# Varying a nanobody against plasmid maintenance system killer

The target is the bacterial plasmid maintenance system killer protein: MIRTIKHTGLKRLFERDETKGLPADKIKRIKAILFALETATSPEQLNLFPGARVHPLKGDLKGYWSASVSGNWRIIFRYDEGDVYDVDLVDYH

The starting nanobody, numbered sequentially rather than by an antibody scheme: QLQLVESGGGLVQAGGSMRLSCAASRNIAGFAVGWHRQAPGKQRELVAKISRTRTKYADSVKGRFTISRDNTKNTVYLQMNSLKVEDTAVYYCAALDFPSQTVYWGQGTQVTVSS

Predicted structure:
Amino acid sequence: MIRTIKHTGLKRLFERDETKGLPADKIKRIKAILFALETATSPEQLNLFPGARVHPLKGDLKGYWSASVSGNWRIIFRYDEGDVYDVDLVDYH
Amino acid sequence: QLQLVESGGGLVQAGGSMRLSCAASRNIAGFAVGWHRQAPGKQRELVAKISRTRTKYADSVKGRFTISRDNTKNTVYLQMNSLKVEDTAVYYCAALDFPSQTVYWGQGTQVTVSS
């Protein structure tokens, strides 16, 4: 289950269904990823989304996982025994 | 195109048991499936989830509720034991189809726990 969300726009979307601060054309995918973070039993299950390329991160983000929203946008999160922490939306180029 | 139909709700006395069913119109073995509930004046909350063989529960229902599935019937169950007045809510099942990125919801079934 999602325990903490870092990104203010994702937090508004998750808690109040408000889309301010998010890529308008990706709202459906972002909502689906957030639902999956709540209901999936492993990070790898998110690879069932087309093009999600779910993988663990290294270096300064060790302990995080990445799921692609689009070519440039990623949702990153920490995962521990079915709970998800520090959910963030980052721009990657 | 997925239809989810909940059943098994009704009135029950505190301390009692009830089993909810969520019948899917097709195979949902690859879906992320959860039971949610919404009490009057409260936000909808996830109470139990199942994916393949793994399950997780909200702290408020842990040890009392059990989610399970029967893939031969395309049905997911919620066994609710030791029911409390606080468990009174409309219970919804929901399933995420990953390829289409679509969340499907049932119509809900009322559970009322009387003291």

Nothing here has been tested at the bench; all structures and effects on binding are computed predictions.

1. The first variant combines A32L, L96Y and T102E. In the starting baseline, binder A32 in CDR1 grazes target F35, T39 and Q45. In CDR3, L96 rests against target A32, F35, A36 and F49, and T102 brushes target K28. Predicted binding is much weaker, with no reliable placement of the nanobody. Tyrosine may be too large and polar for the leucine's hydrophobic site, though its effect is not isolated.

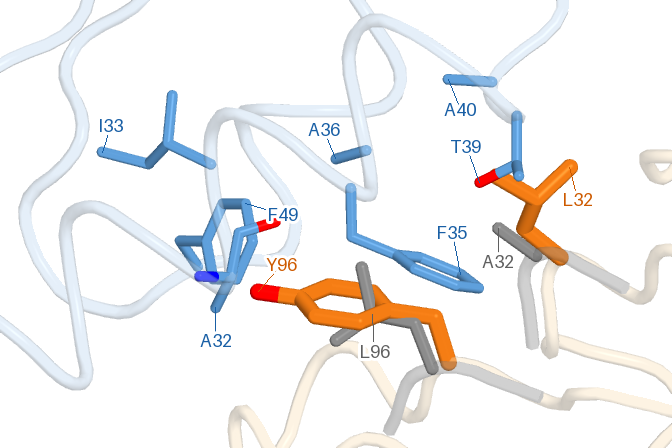
L96Y and A32L laid onto the baseline pose near target A32, F35, A36 and F49, with old side chains gray, new ones orange and target residues blue. The close-ups each come from a single predicted structure, whose polar contacts are dashed; the text counts only contacts that most of the models share.

2. F98I and V103F both alter CDR3, where F98 lies against target Q45, L48 and F49, and V103 against target F35. The variant scores far below the baseline, and its bound position is uncertain. Both substitutions keep a hydrophobic side chain, which suggests that size and shape also matter on this surface.

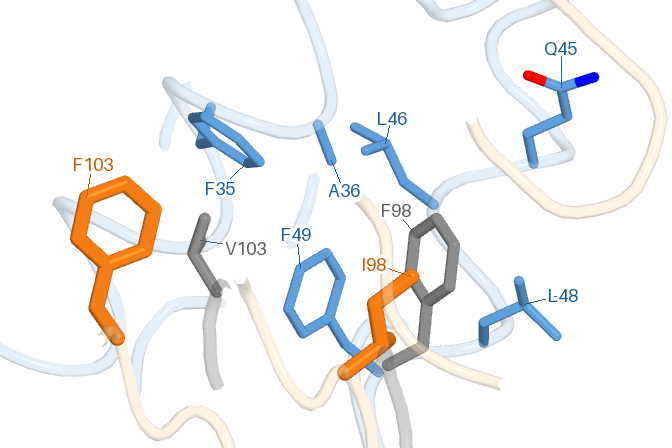
F98I and V103F with target F35, Q45, L48 and F49.

3. A32F enlarges the CDR1 alanine that only skims target F35, T39 and Q45. It is predicted to be harmless but brings no clear gain, so the baseline stays. The ring reaches target A40, Q45 and L48, and binder H36 meets target F35, but binder S51 and F98 lose their contacts with target Q45. The gains and losses may roughly cancel.

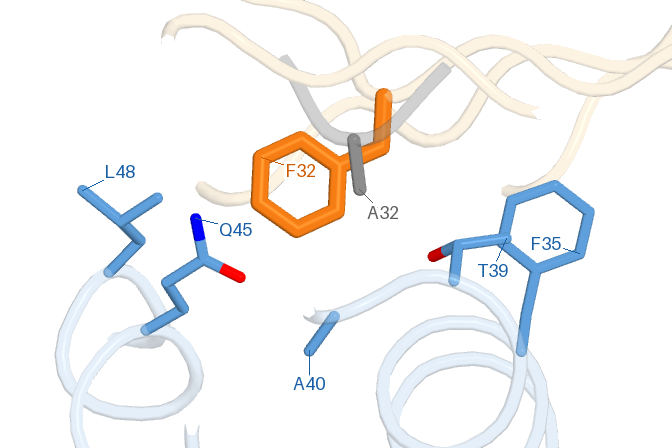
A32F among target F35, T39, A40, Q45 and L48.

4. Next come A94Y and P99M in CDR3. A94 sits against target F35, while P99 makes only glancing contact with target L48 and P50. Predicted affinity is far lower, and no dependable complex emerges. There may be no room for tyrosine beside target F35, or the loop may need proline's rigidity.

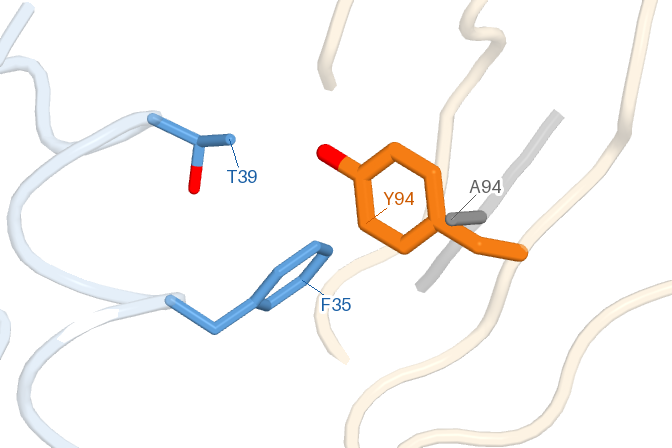
A94Y beside target F35 and T39.

5. K56R exchanges one positive residue for another in CDR2, where the lysine hydrogen-bonds to the backbone of target E81. The variant scores about level with the baseline and is not kept. Arginine makes the same bond, so it seems to do the same job. A salt bridge also appears between binder D59 and target R3, without evident benefit.

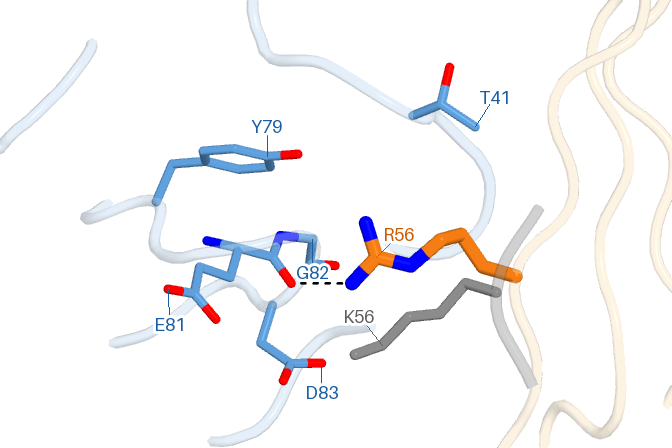
K56R near target T41, E81 and G82.

6. R54T is paired with L96Y. R54 in CDR2 leans on target T41, and L96 fills the space between target A32, F35, A36 and F49. Together they are predicted to be very harmful. T54 has no lasting contact, and Y96 touches only target F35 and T39. Binder A94 also loses target F35, and binder F98 loses target F49. As in the first variant, tyrosine plausibly fails to fit, here unsettling the neighboring CDR3 contacts.

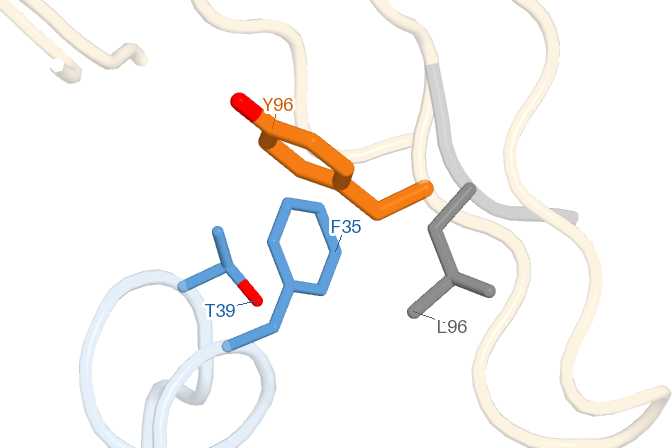
L96Y with target F35 and T39, the baseline binder laid onto the variant's pose.

7. This variant carries A32F, K49Y and T102E. Binder A32 and T102 have only faint contacts, whereas K49 in CDR2 touches target T39 and hydrogen-bonds to the backbone of target E38, A40 and G82. Predicted affinity is higher, and all three substitutions enter the baseline. F32 meets target Q45 and L48, Y49 lies along target T39 and T41 and bonds to the former's backbone, and E102 forms a salt bridge with target K28. Binder K56 leaves target E81 and takes over the backbone bonds to target E38 and A40. Since A32F alone changes little, the gain probably needs the new charge pair, the rearranged CDR2 contacts, or both.

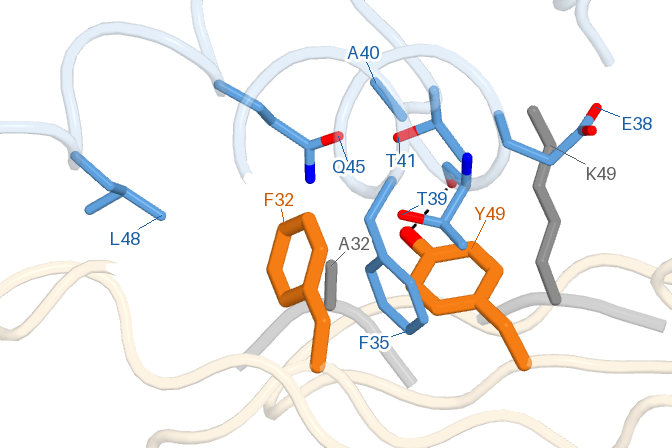
K49Y and A32F with target T39, T41, Q45 and L48.

8. L96N, F98L and E102D all fall in CDR3. L96 and F98 between them cover target A32, F35, A36, L48 and F49, while E102 pairs with target K28. The result scores far below the baseline and has no trustworthy binding geometry. Burying a polar asparagine in a hydrophobic patch is a likely cost, although the other two side chains also lose reach.

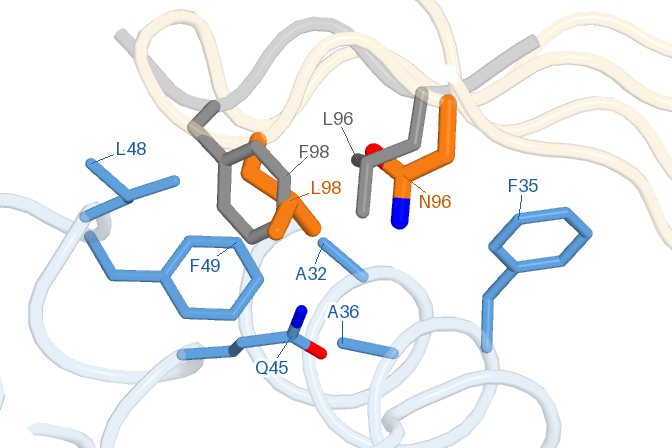
F98L and L96N with target F35, A36, L48 and F49.

9. Y57I changes a CDR2 residue that just reaches target M1, and Q101Y changes a CDR3 residue that contacts target R29 and F49 and hydrogen-bonds to the arginine. Predicted binding is far weaker, and the nanobody cannot be placed with confidence. Glutamine has more contacts to lose, making its replacement the likelier cause, but Y57 could also support the nanobody's own fold.

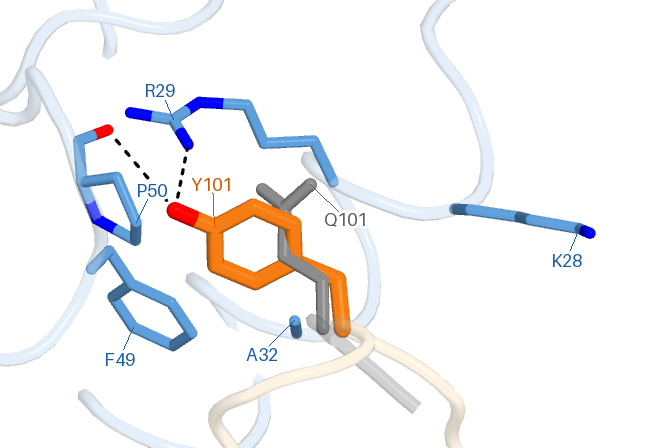
Q101Y near target K28, R29 and F49.

10. Y49E replaces the CDR2 tyrosine that contacts target T39 and T41 and bonds to the T39 backbone. The substitution is predicted to be harmful. Glutamate still touches target T39 but loses the hydrogen bond and the contact with target T41. Its negative charge may be the main problem, since this site is close to backbone carbonyls and the acidic target E38.

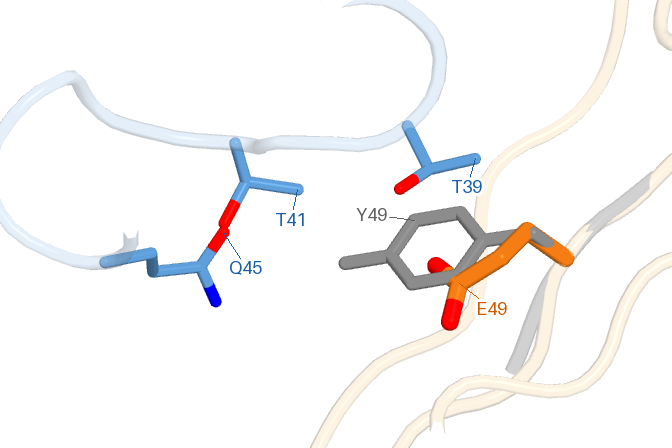
Y49E beside target T39, T41 and Q45.

11. Y49E now comes with K56H and A58R, all in CDR2. In the baseline, Y49 rests on target T39 and T41, K56 bonds to the backbone of target E38, A40 and G82, and A58 grazes target M1. Predicted affinity is lower. E49, H56 and R58 touch target T39, T41 and M1 respectively, but the backbone bonds from positions 49 and 56 are gone. Y49E is unfavorable by itself, so the share of the other two is unclear.

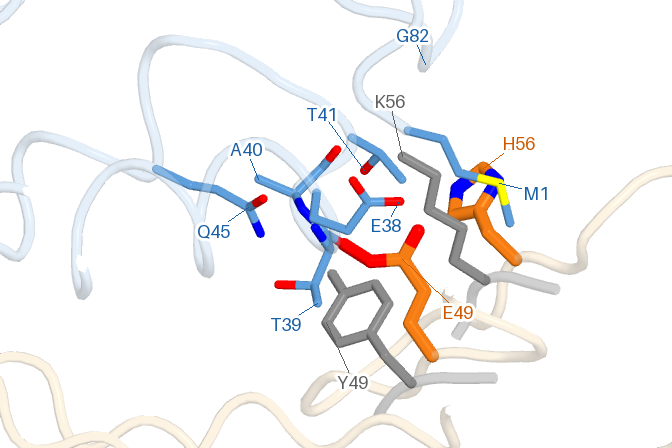
K56H and Y49E with target E38, T39, A40, T41 and G82.

12. F32Y, Y49L and V103F alter one residue in each CDR. F32 contacts target Q45 and L48, Y49 contacts target T39 and T41, and V103 contacts target A32 and F35. The combination is predicted to be strongly harmful, leaving the bound arrangement unresolved. Both variants with V103F have now fared badly, consistent with crowding near target F35, though neither tests it alone.

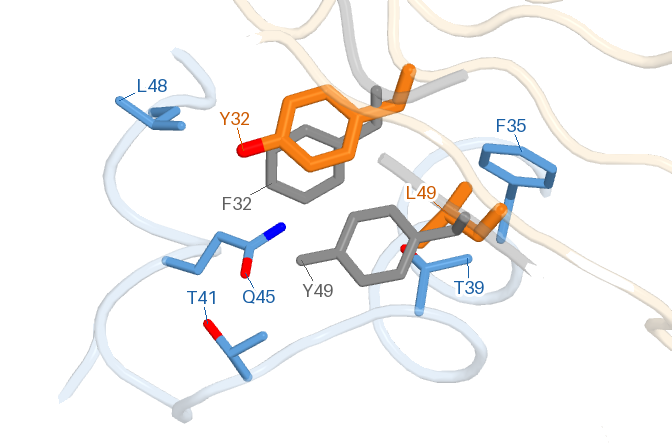
F32Y and Y49L with target T39, T41, Q45 and L48.

13. Y49T puts a small, uncharged residue in place of the tyrosine that spans target T39 and T41. It scores above the baseline and is carried forward. Threonine keeps only the contact with target T39, without the hydrogen bond, but binder F32 now reaches target T39 and A40, and binder K56 also meets target T39. A smaller side chain may let these neighbors settle closer. Glutamate loses the same bond with the opposite outcome, which points to its charge or length as the liability.

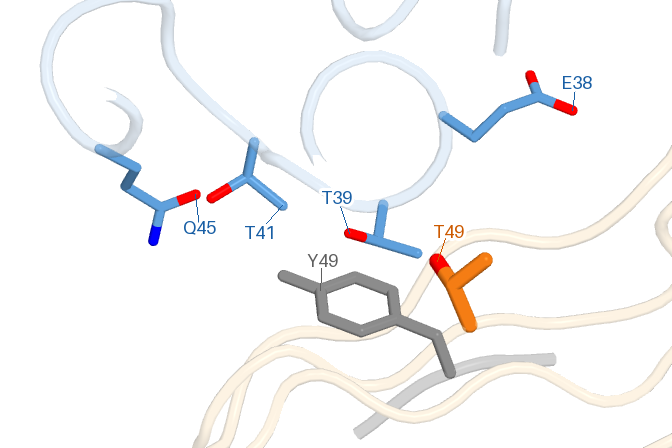
Y49T near target E38, T39 and T41.

14. T49H, K56Y and Y57T are made together in CDR2. T49 touches target T39, K56 bonds to the backbone of target E38, A40 and G82, and Y57 brushes target M1. Predicted affinity is much lower. H49 gains a bond to the backbone of target T39, but Y56 contacts only target M1, and T57 has no persistent partner. Losing the lysine is the likeliest cause, because its ammonium group can serve several carbonyls at once, as tyrosine cannot.

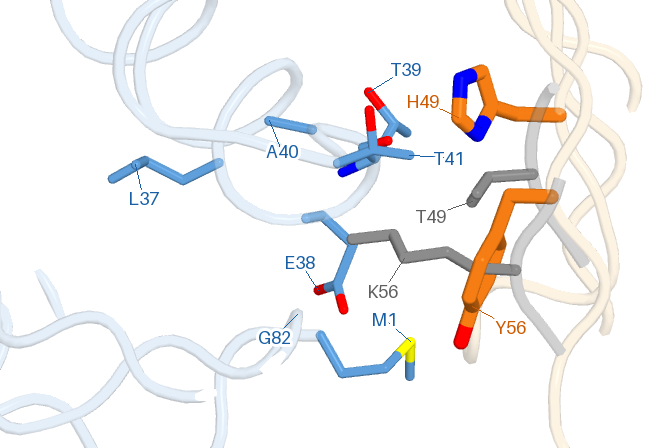
K56Y and T49H with target M1, E38, T39, A40 and G82.

15. A58S adds a hydroxyl to the CDR2 alanine lying against target M1. Predicted binding is essentially unchanged, and the baseline keeps alanine. Serine makes the same contact and no new bond to the target, suggesting that either small residue suits this spot.

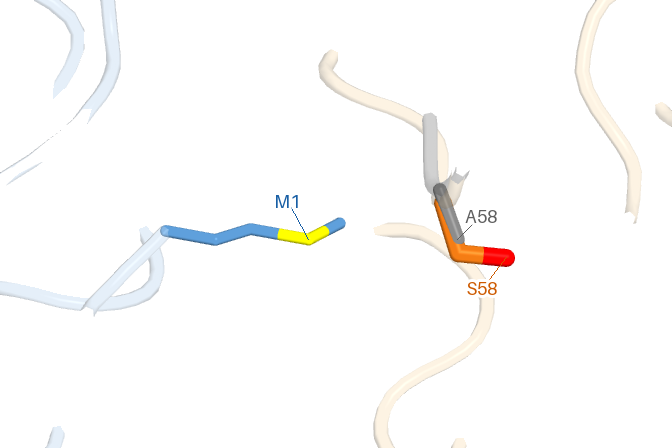
A58S beside target M1.

16. R54S shortens the CDR2 residue on target T41, and V103I lengthens the CDR3 residue on target F35. Predicted binding is stronger, and the pair joins the baseline. S54 still touches target T41, while I103 reaches target K31 as well as F35. Binder F32 gains target A36, and binder Q101 gains target K28. Isoleucine may fill a small gap without the bulk of a ring, and arginine's length seems unnecessary, but neither substitution can be credited separately.

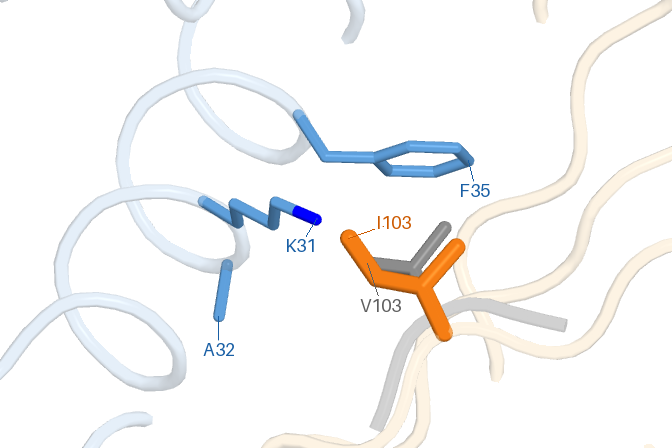
V103I with target K31, A32 and F35.

17. T49H is combined with F98I. T49 sits on target T39, and F98 covers target A36, L48 and F49. This variant scores below the baseline. H49 bonds to the backbone of target T39, but I98 no longer reaches target A36, and binder F32 loses target T39, A40 and Q45. Histidine may crowd F32 away while isoleucine covers less of the hydrophobic patch, costs that the added bond apparently does not repay.

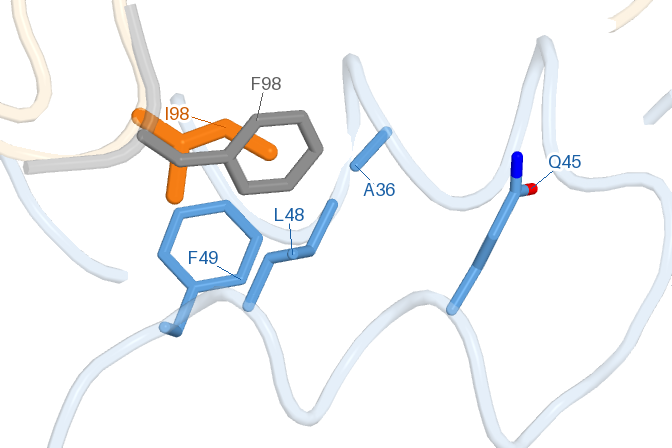
F98I with target A36, L48 and F49.

The best design overall is variant 16, which differs from the start by A32F, K49T, R54S, T102E and V103I and has a much higher predicted affinity.

Its sequence is: QLQLVESGGGLVQAGGSMRLSCAASRNIAGFFVGWHRQAPGKQRELVATISRTSTKYADSVKGRFTISRDNTKNTVYLQMNSLKVEDTAVYYCAALDFPSQEIYWGQGTQVTVSS

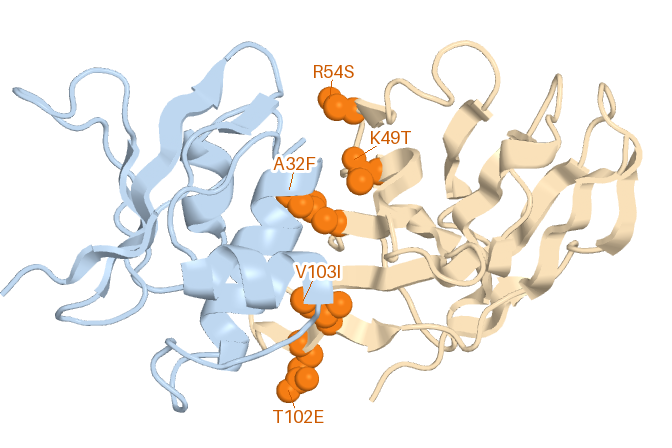
The final complex, with the target pale blue, the binder pale orange and the side chains that differ from the start as orange spheres.

The predictions favor a binder that closely fits the hydrophobic surface formed by target A32, F35, A36, L48 and F49. In the confidently modelled final complex, this is done by a small A94, aliphatic L96 and I103, and aromatic F32 and F98. Polar residues line the edge, with binder E102 pairing with target K28, binder Q101 bonding to target R29, and framework D59 pairing with target R3. In CDR2, the favored arrangement is a small, neutral threonine at 49 and a lysine at 56 that bonds to the backbone of target E38, A40 and G82. Small side chains suffice at 54 and 58.

The clearest thing to avoid is glutamate at binder position 49. The predictions also disfavor variants with aromatic rings at 56, 94, 96, 101 or 103, a polar residue at 96, or an aliphatic one at 98, although that evidence comes only from combined substitutions.